The target was the ribosomal silencing factor RsfS: MAGVSGDTELIKNMIVSIIDQNKGHDIVTFDVQNKTIIAKYMIIASGDSSRHVKALAEHVIKSLKPHDKADVEGMDEGNWVIVNFQGIMVHIFRPEVREYYKIEELWN

The starting binder was a nanobody, numbered sequentially along its chain: QVQLQESGGGLVQAGGSLRLSCAASGNIDSFNDMGWYRQAPGKEREFVAGILIFITIYADSVKGRFTISRDNAKNTVYLQMNSLKPEDTAVYYCAAAAKSRNERYWGQGTQVTVSS

Computed backbone of the complex, before any changes:
């Protein structure tokens, strides 16, 4: 068991697992701590539909409740939901919206 | 060499407003984003607000009360803080990052104190 390493990395790994278990796909993770000021980690994933994107976001938010409250944007439409938690920024997209914005190319 | 210079901190009563500024100078052409973090005594430094290209992001605790903006001509970012609460008391740090350099840059911090 990791003794003193950051809880942030453990929570990031939990979020990835939740998305994967609930059939989110094309999941990528970036360590962006030194590339942007808005996050330490960025997780980007796709859902099959607006309903699936919202469901994925809801699972993530629910998993974070025991720790603290997450910041959420875009839930009403479900085309691009952003969940922010303690330096972890989760982007859940419909695939065509993800392709349009290409946000992960900022980190290559 | 990059330098970030904060200004606008101070003492204000609860319910009041302050506007923070951060001017960037030096080799700044490669910045992806700019924003603000804060650190209260005995706590870890926490994110407040940031601008990345077309995205503005706020911590939930400040959403609706704080507004971040950027003047690219002056290489300056602003944080308008309204409806201030004692819980907003902290040292506020300007932050910037450049993808091409894999580095974060920090200002020296400016104290904001909100009295009840």
């Amino acid at each position: 068991m990791a003794g003193v390493s950051g809880d942030t990395e453990l929570i990031k790994n939990m979020i990835v697992s939740i998305i994967d278990q609930n059939k989110g796909h094309d999941i990528v993770t970036f360590d962006v701590q030194n590339k942007t000021i808005i996050a330490k980690y960025m997780i980007i994933a796709s859902g099959d539909s607006s309903r699936h994107v919202k469901a994925l976001a809801e699972h993530v938010i629910k998993s974070l409740k025991p720790h603290d409250k997450a910041d959420v944007e875009g839930m009403d439409e479900g085309n691009w939901v952003i969940v922010n938690f303690q330096g972890i920024m989760v982007h859940i997209f419909r695939p065509e919206v993800r392709e349009y914005y290409k946000i992960e190319e900022l980190w290559n | 060499q990059v330098q970030l210079q904060e200004s606008g901190g101070g003492l204000v009563q609860a319910g009041g407003s302050l506007r923070l500024s951060c001017a960037a100078s030096g080799n700044i052409d490669s910045f992806n984003d700019m924003g603000w973090y804060r650190q209260a005594p005995g706590k870890e430094r926490e994110f407040v607000a940031g601008i990345l290209i077309f995205i503005t992001i706020y911590a939930d605790s400040v959403k609706g009360r704080f507004t971040i903006s950027r003047d690219n001509a002056k290489n300056t970012v602003y944080l308008q803080m309204n409806s201030l609460k004692p819980e907003d008391t902290a040292v506020y740090y300007c932050a910037a990052a450049a993808k091409s350099r894999n580095e974060r840059y920090w200002g020296q911090g400016t104290q904001v104190t909100v009295s009840s």

All structures and binding outcomes described here were predicted by computation, and none was measured.

## Variant 1: position 53

Ile53Arg was predicted to make binding stronger, and this variant replaced the starting design as the reference. In CDR2, both isoleucine and arginine packed against Leu106 in a target helix. Arginine can offer the hydrocarbon part of its side chain to such a surface while leaving its charged tip in water, but the unchanged contact did not explain the gain.

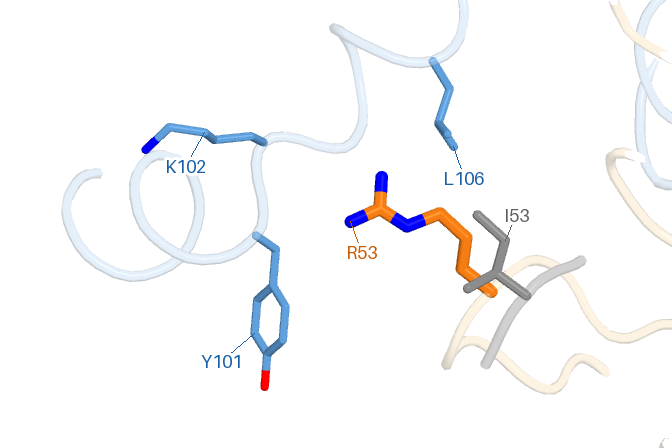
Ile53Arg beside target Tyr101, Lys102 and Leu106, with the old side chain gray, the new one orange and target residues blue. These views use one predicted model apiece and draw its polar contacts as dashes; some don't hold up in repeat predictions, and the text doesn't count them.

## Variant 2: CDR2

The predicted effect of Leu52Trp + Phe54Asn + Ile57Gly + Ala59Lys on binding was severely detrimental. In the reference, Leu52 lay against the target's Ile38, Leu106 and Trp107, Phe54 against its Trp80 and Tyr101, and Ile57 against its Met89, while Ala59 only grazed its Asp71. The variant could not be placed reliably on the target. Crowding at position 52 or lost nonpolar surface at 54 and 57 may have contributed.

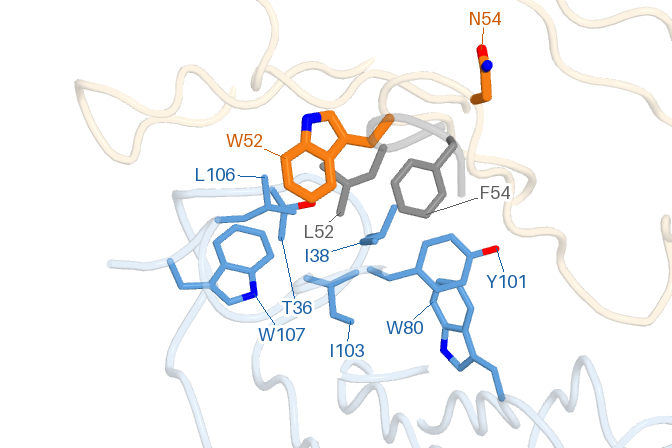
Leu52Trp and Phe54Asn laid onto the reference pose, near target Ile38, Trp80, Tyr101, Leu106 and Trp107.

## Variant 3: all three CDRs

Relative to the reference, Asn32Leu + Ile57Thr + Ala98Leu + Arg104Phe raised predicted affinity, and all four mutations were carried forward. Arg104 in CDR3 had hydrogen-bonded to the target backbone at Gln33, Thr36 and Ala39 and packed on Ile37; phenylalanine instead lay along Asn34, Thr36 and Ile37 of that loop. Position 32 gave up a hydrogen bond to the backbone of target Lys35, position 57 moved from target Met89 to Ile38, and position 98 still made no lasting contact.

The binder's Ile55 gained packing on target Ile38 and Met89, while framework Tyr37 and Phe47 lost contacts with the loop. Nonpolar packing apparently compensated for the lost hydrogen bonds, though no one mutation could be credited.

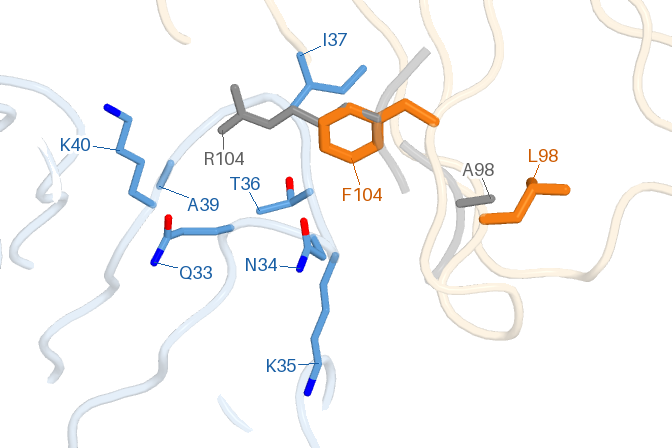
Arg104Phe and Ala98Leu beside the target segment from Gln33 to Ile37, with Ala39 and Lys40.

## Variant 4: CDR2 and CDR3

Gly50Val + Arg53Leu + Ala97Pro + Lys99Arg made predicted binding much weaker, leaving no dependable model of the complex. Gly50 and Ala97 had sat at the edge of contact with the target's Lys35–Ile38 loop, Arg53 had packed on target Leu106, and Lys99 had hydrogen-bonded to that leucine's backbone. Valine and proline add bulk and restrict the backbone, so either might have disturbed the fit.

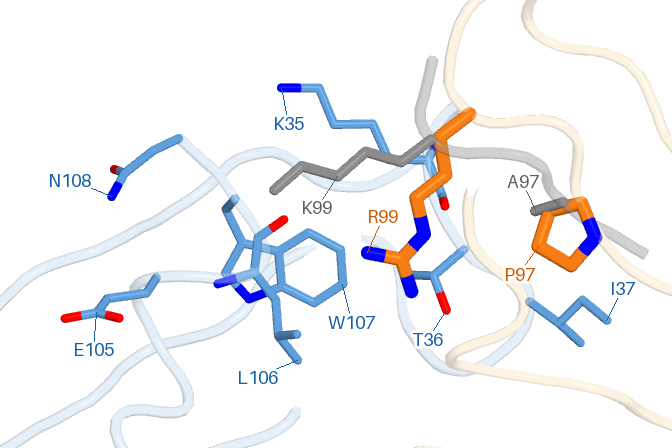
Lys99Arg and Ala97Pro with target Lys35 to Ile37 and Glu105 to Asn108.

## Variant 5: CDR1 and CDR2

The computed effect of Phe31Tyr + Ile51Thr + Leu52Tyr + Arg53Lys was strongly unfavorable, and the binding mode became uncertain. Phe31 had made no persistent contact, Ile51 had only brushed target Ile38, and Arg53 had rested on target Leu106. As in variant 2, an aromatic ring replaced Leu52 among the target's Ile38, Leu106 and Trp107. This suggested limited room there, although neither variant tested that change alone.

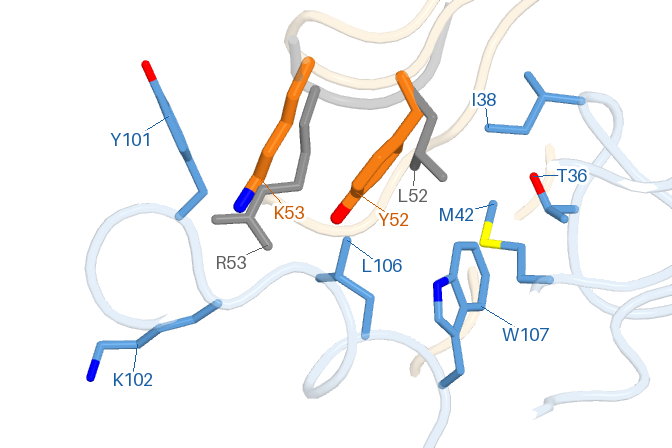
Leu52Tyr and Arg53Lys near target Ile38, Tyr101, Leu106 and Trp107.

## Variant 6: positions 32, 53, 57 and 104

Against the reference, Leu32Asn + Arg53Ile + Thr57Ile + Phe104Arg lowered predicted affinity. These returns to the starting residues restored the hydrogen bonds from positions 32 and 104 to the target loop, along with the Tyr37 and Phe47 contacts. Ile53 stayed on target Leu106, Ile57 reached target Ile82 and Met89, and framework Asp60 formed a salt bridge with target Lys69. The binder's Ile55, however, left target Ile38 and Met89. Extra polar contacts did not ensure a better interface, perhaps because they came at the cost of shedding water.

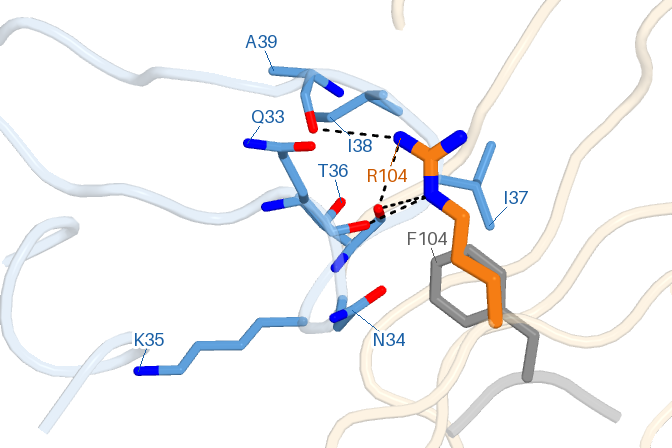
Phe104Arg against the target segment from Gln33 to Ala39.

## Variant 7: position 31

Phe31Ile made modelled binding stronger and entered the reference. Neither side chain at this CDR1 position held a steady contact with the target, but Asn102 in CDR3 began to pack against target Lys35. The benefit was presumably indirect, possibly through a change in how the binder's loops settled.

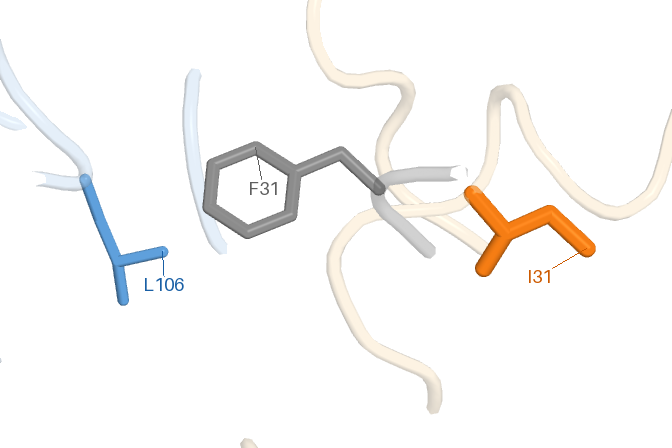
Phe31Ile shown with target Leu106.

## Variant 8: positions 28, 29, 54 and 101

The predicted effect of Ile28Thr + Asp29Ser + Phe54Asp + Arg101Glu was favorable, and the set was retained. Positions 28 and 29 stayed out of contact, and position 101 remained barely within reach of target Asn34. Asp54 abandoned the packing that phenylalanine had made on target Trp80 and Tyr101, so that aromatic contact was dispensable in this combination. The binder's Thr57 gained a hydrogen bond to the backbone of target Ile38, while its Asn102 left target Lys35. These shifts did not clearly account for the improvement.

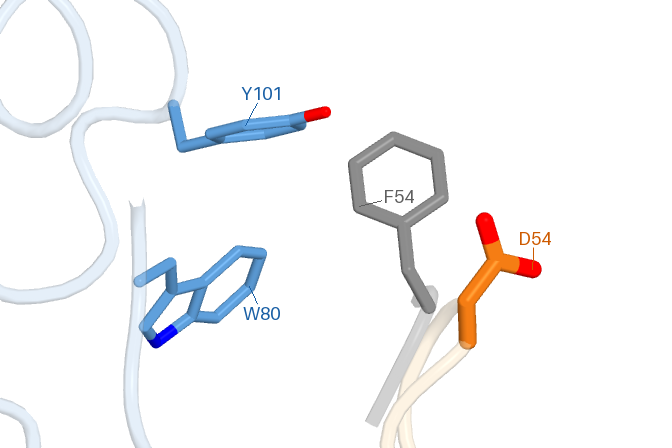
Phe54Asp beside target Trp80 and Tyr101.

## Variant 9: position 57

With the reference as the baseline, Thr57Ala raised expected affinity and was adopted. Alanine kept the packing against target Ile38 but lost threonine's hydrogen bond to its backbone. That bond was evidently not essential, and a small methyl group may have let CDR2 sit more comfortably against the target.

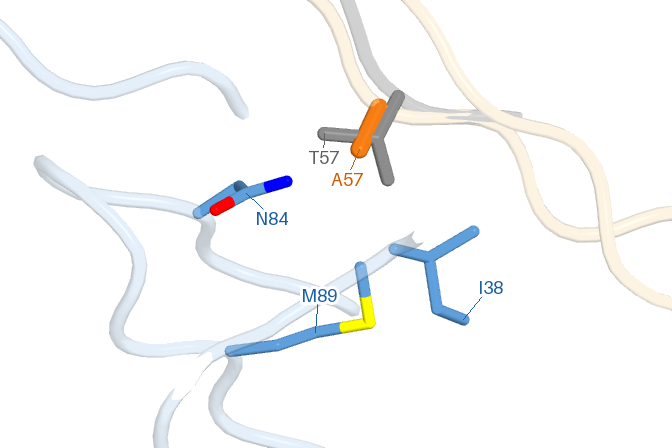
Thr57Ala near target Ile38, Asn84 and Met89.

## Variant 10: position 32

Leu32Pro was predicted to weaken binding greatly. In the current reference, Leu32 had come to pack on the target's Thr36 and Trp107, bridging loop and helix. Proline held neither contact, and framework Tyr37 also lost its packing on target Ile37. The short, rigid ring probably could not span the gap and may have distorted CDR1.

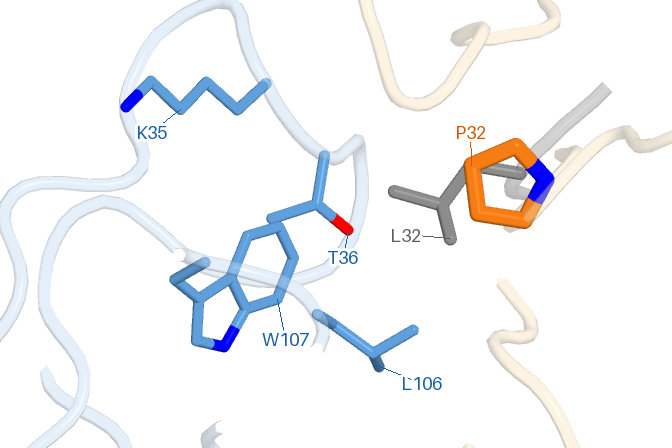
Leu32Pro with target Lys35, Thr36, Leu106 and Trp107.

## Variant 11: position 32

The modelled effect of Leu32Tyr was highly detrimental. Tyrosine kept contact with target Trp107, packed on Leu106 and hydrogen-bonded to its backbone. However, it no longer touched target Thr36, and the binder's Arg53 lost its packing on target Ile103. Together with the proline result, this suggested that leucine's size and shape suited the gap, and that a new hydrogen bond could not offset a poorer fit.

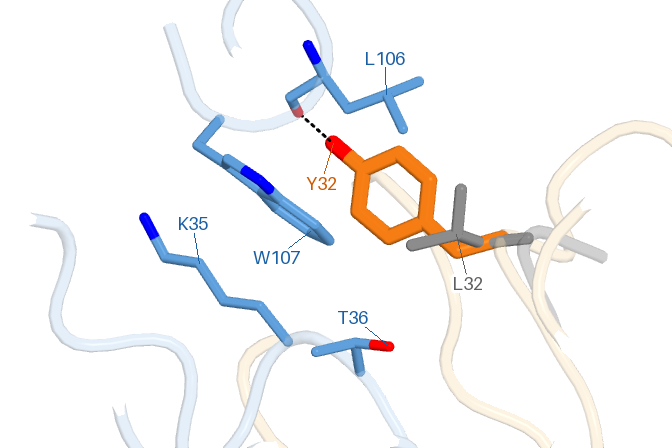
Leu32Tyr with target Lys35, Thr36, Leu106 and Trp107.

## Variant 12: CDR1 and CDR2

Compared with the reference, Asp33Ser + Gly35Tyr + Arg53Tyr + Ala57Asp sharply lowered predicted affinity, and no credible pose emerged. Asp33 had hydrogen-bonded to target Thr36 and the Ile37 backbone while packing on both. Arg53 by now hydrogen-bonded to the backbone of target Tyr101 and lay across Ile103 and Leu106. The variant also put a large ring at Gly35, close to target Ile37, and a charge at Ala57, against target Ile38. Any of these changes could have been damaging.

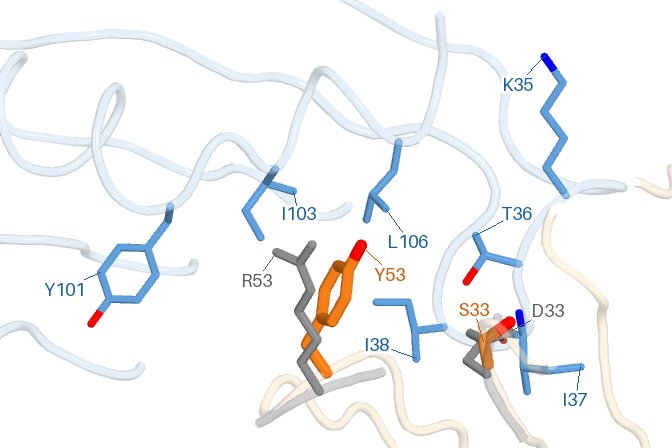
Arg53Tyr and Asp33Ser laid onto the reference pose, near target Thr36, Ile37, Tyr101, Ile103 and Leu106.

## Variant 13: CDR2 and CDR3

Arg53Asn + Ile55Met + Ala57Thr + Leu98Trp made computed binding far weaker. Asn53 lost arginine's hold on the target helix, and the binder's Leu52 slipped off target Leu106. Ile55 had covered the target's Ile38, Trp80, Ile82 and Met89, but methionine reached only Ile38. Trp98 lost leucine's marginal contact with target Lys35. Thr57 and Asp33 both gained hydrogen bonds to the target's Ile38 backbone, which apparently could not repay the lost packing.

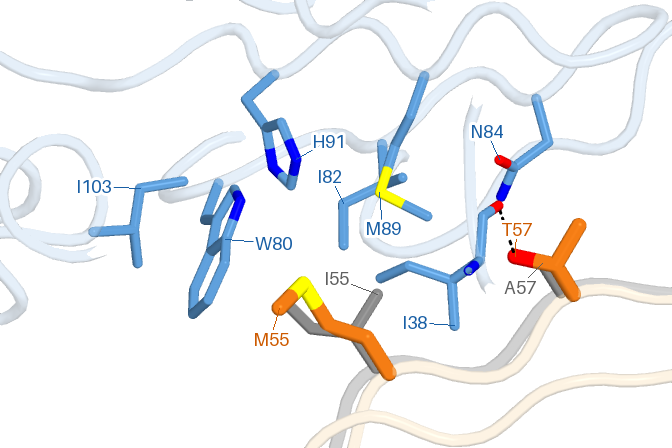
Ile55Met and Ala57Thr near target Ile38, Trp80, Ile82, Asn84 and Met89.

## Variant 14: position 57

The effect of Ala57Ile on predicted binding was unfavorable. Isoleucine kept the contact with target Ile38 and extended to Asn84 and Met89 on the target's strands, yet touching more of the surface did not help. Alanine had now outperformed both threonine and isoleucine in single mutations, suggesting that a β-branched side chain fitted this site less easily.

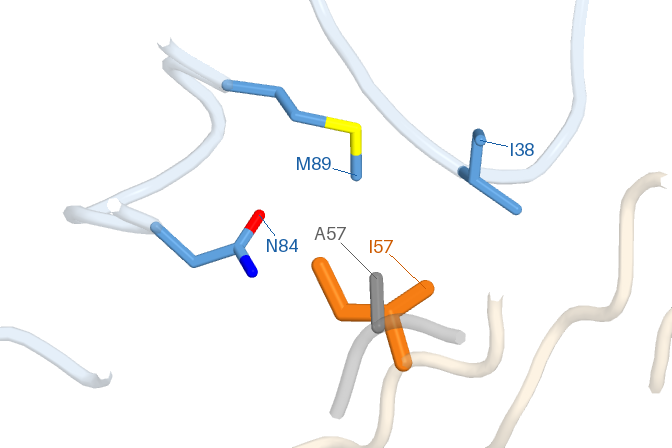
Ala57Ile near target Ile38, Asn84 and Met89.

## Variant 15: position 33

Relative to the reference, Asp33Met greatly reduced predicted affinity. This mutation alone left the binder without a well-defined position on the target. Aspartate's short carboxylate side chain was suited to accepting hydrogen bonds from target Thr36 and the Ile37 backbone, a role that the longer, nonpolar methionine could hardly fill. Unlike the polar contacts surrendered earlier, these appeared to anchor the interface.

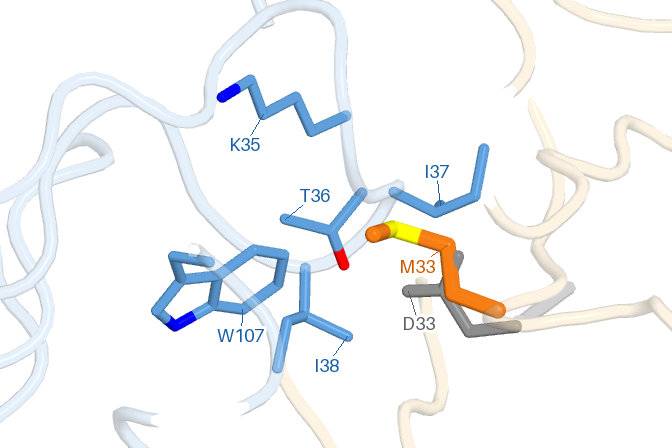
Asp33Met laid onto the reference pose, with target Lys35 to Ile38 and Trp107.

## Variant 16: positions 50, 52, 57 and 96

Gly50Asn + Leu52Ile + Ala57Asp + Ala96Ser was predicted to make binding much weaker, with no trustworthy pose. Gly50, Ala57 and Ala96 had all bordered the target's Ile37 or Ile38, so the variant placed polar groups beside nonpolar side chains. It also altered the branching of Leu52, which had fitted among target Ile38, Leu106 and Trp107. Both changes were plausible liabilities, but their effects could not be separated.

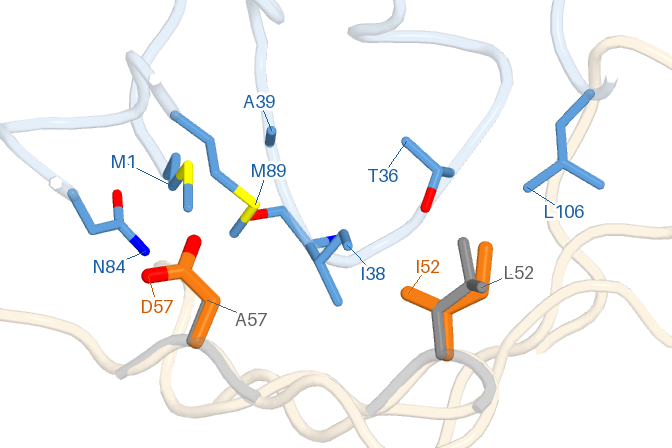
Leu52Ile and Ala57Asp laid onto the reference pose, near target Ile38, Asn84, Met89 and Leu106.

## Variant 17: all three CDRs

The computed effect of Asp33Asn + Met34Leu + Arg53Glu + Phe104Met was severely detrimental, and the complex could not be modelled with confidence. The variant neutralized the Asp33 anchor, reversed the charge of Arg53 at the target helix and removed the Phe104 ring from the target loop. Met34 had only skimmed target Ile37. Glutamate cannot donate arginine's hydrogen bond to a backbone carbonyl, but the loss could not be assigned to one mutation.

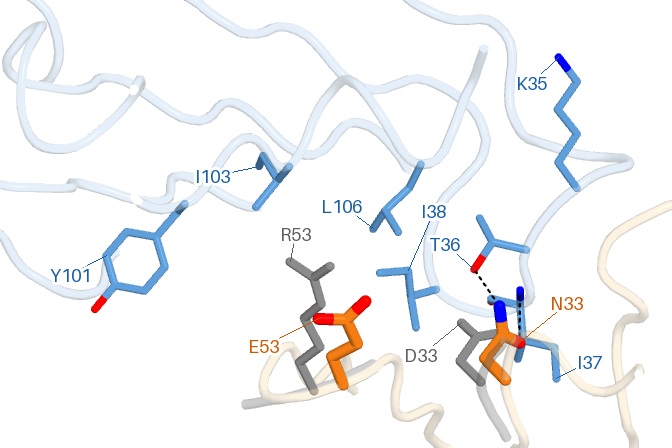
Asp33Asn and Arg53Glu near target Thr36, Ile37, Tyr101, Ile103 and Leu106.

## The final design and the target's preferences

Variant 9 remained the best design, with a confidently modelled interface and far stronger predicted binding than the starting nanobody.

Its sequence was: QVQLQESGGGLVQAGGSLRLSCAASGNTSSILDMGWYRQAPGKEREFVAGILRDITAYADSVKGRFTISRDNAKNTVYLQMNSLKPEDTAVYYCAAALKSENEFYWGQGTQVTVSS

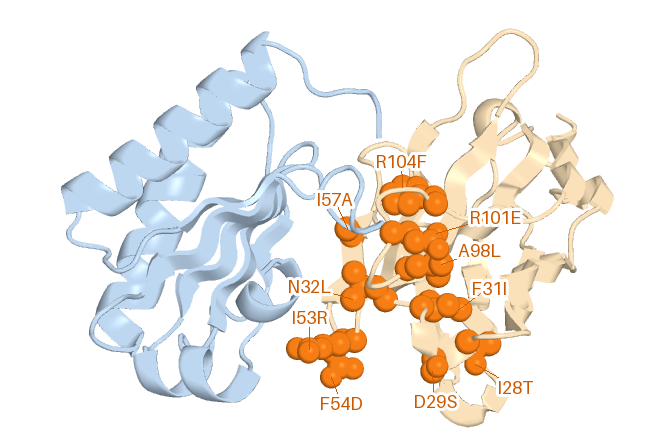
The final complex, with the target pale blue, the binder pale orange and side chains that differ from the start shown as orange spheres.

The predictions favored a binder that gripped the target's Thr36–Ile38 loop with a precise polar anchor surrounded by nonpolar packing. Asp33 supplied the hydrogen bonds, while Phe104, Ala97 and framework Tyr37 and Phe47 covered the loop. Leucines at 32 and 52 linked it to the target's helical Leu106 and Trp107 patch. Arginine at 53 offered both packing and a backbone hydrogen bond near that patch, Ile55 covered target Ile38, Trp80, Ile82 and Met89, and position 57 did best with a small alanine.

Single mutations argued against methionine at 33, proline or tyrosine at 32, and β-branched residues at 57. Combined mutations suggested, less firmly, avoiding replacement of Leu52, Arg53 or Ile55, and added bulk or polarity beside target Ile37 and Ile38. Beyond the Asp33 anchor, the predictions generally favored side chains that fitted the surface over those that simply added contacts.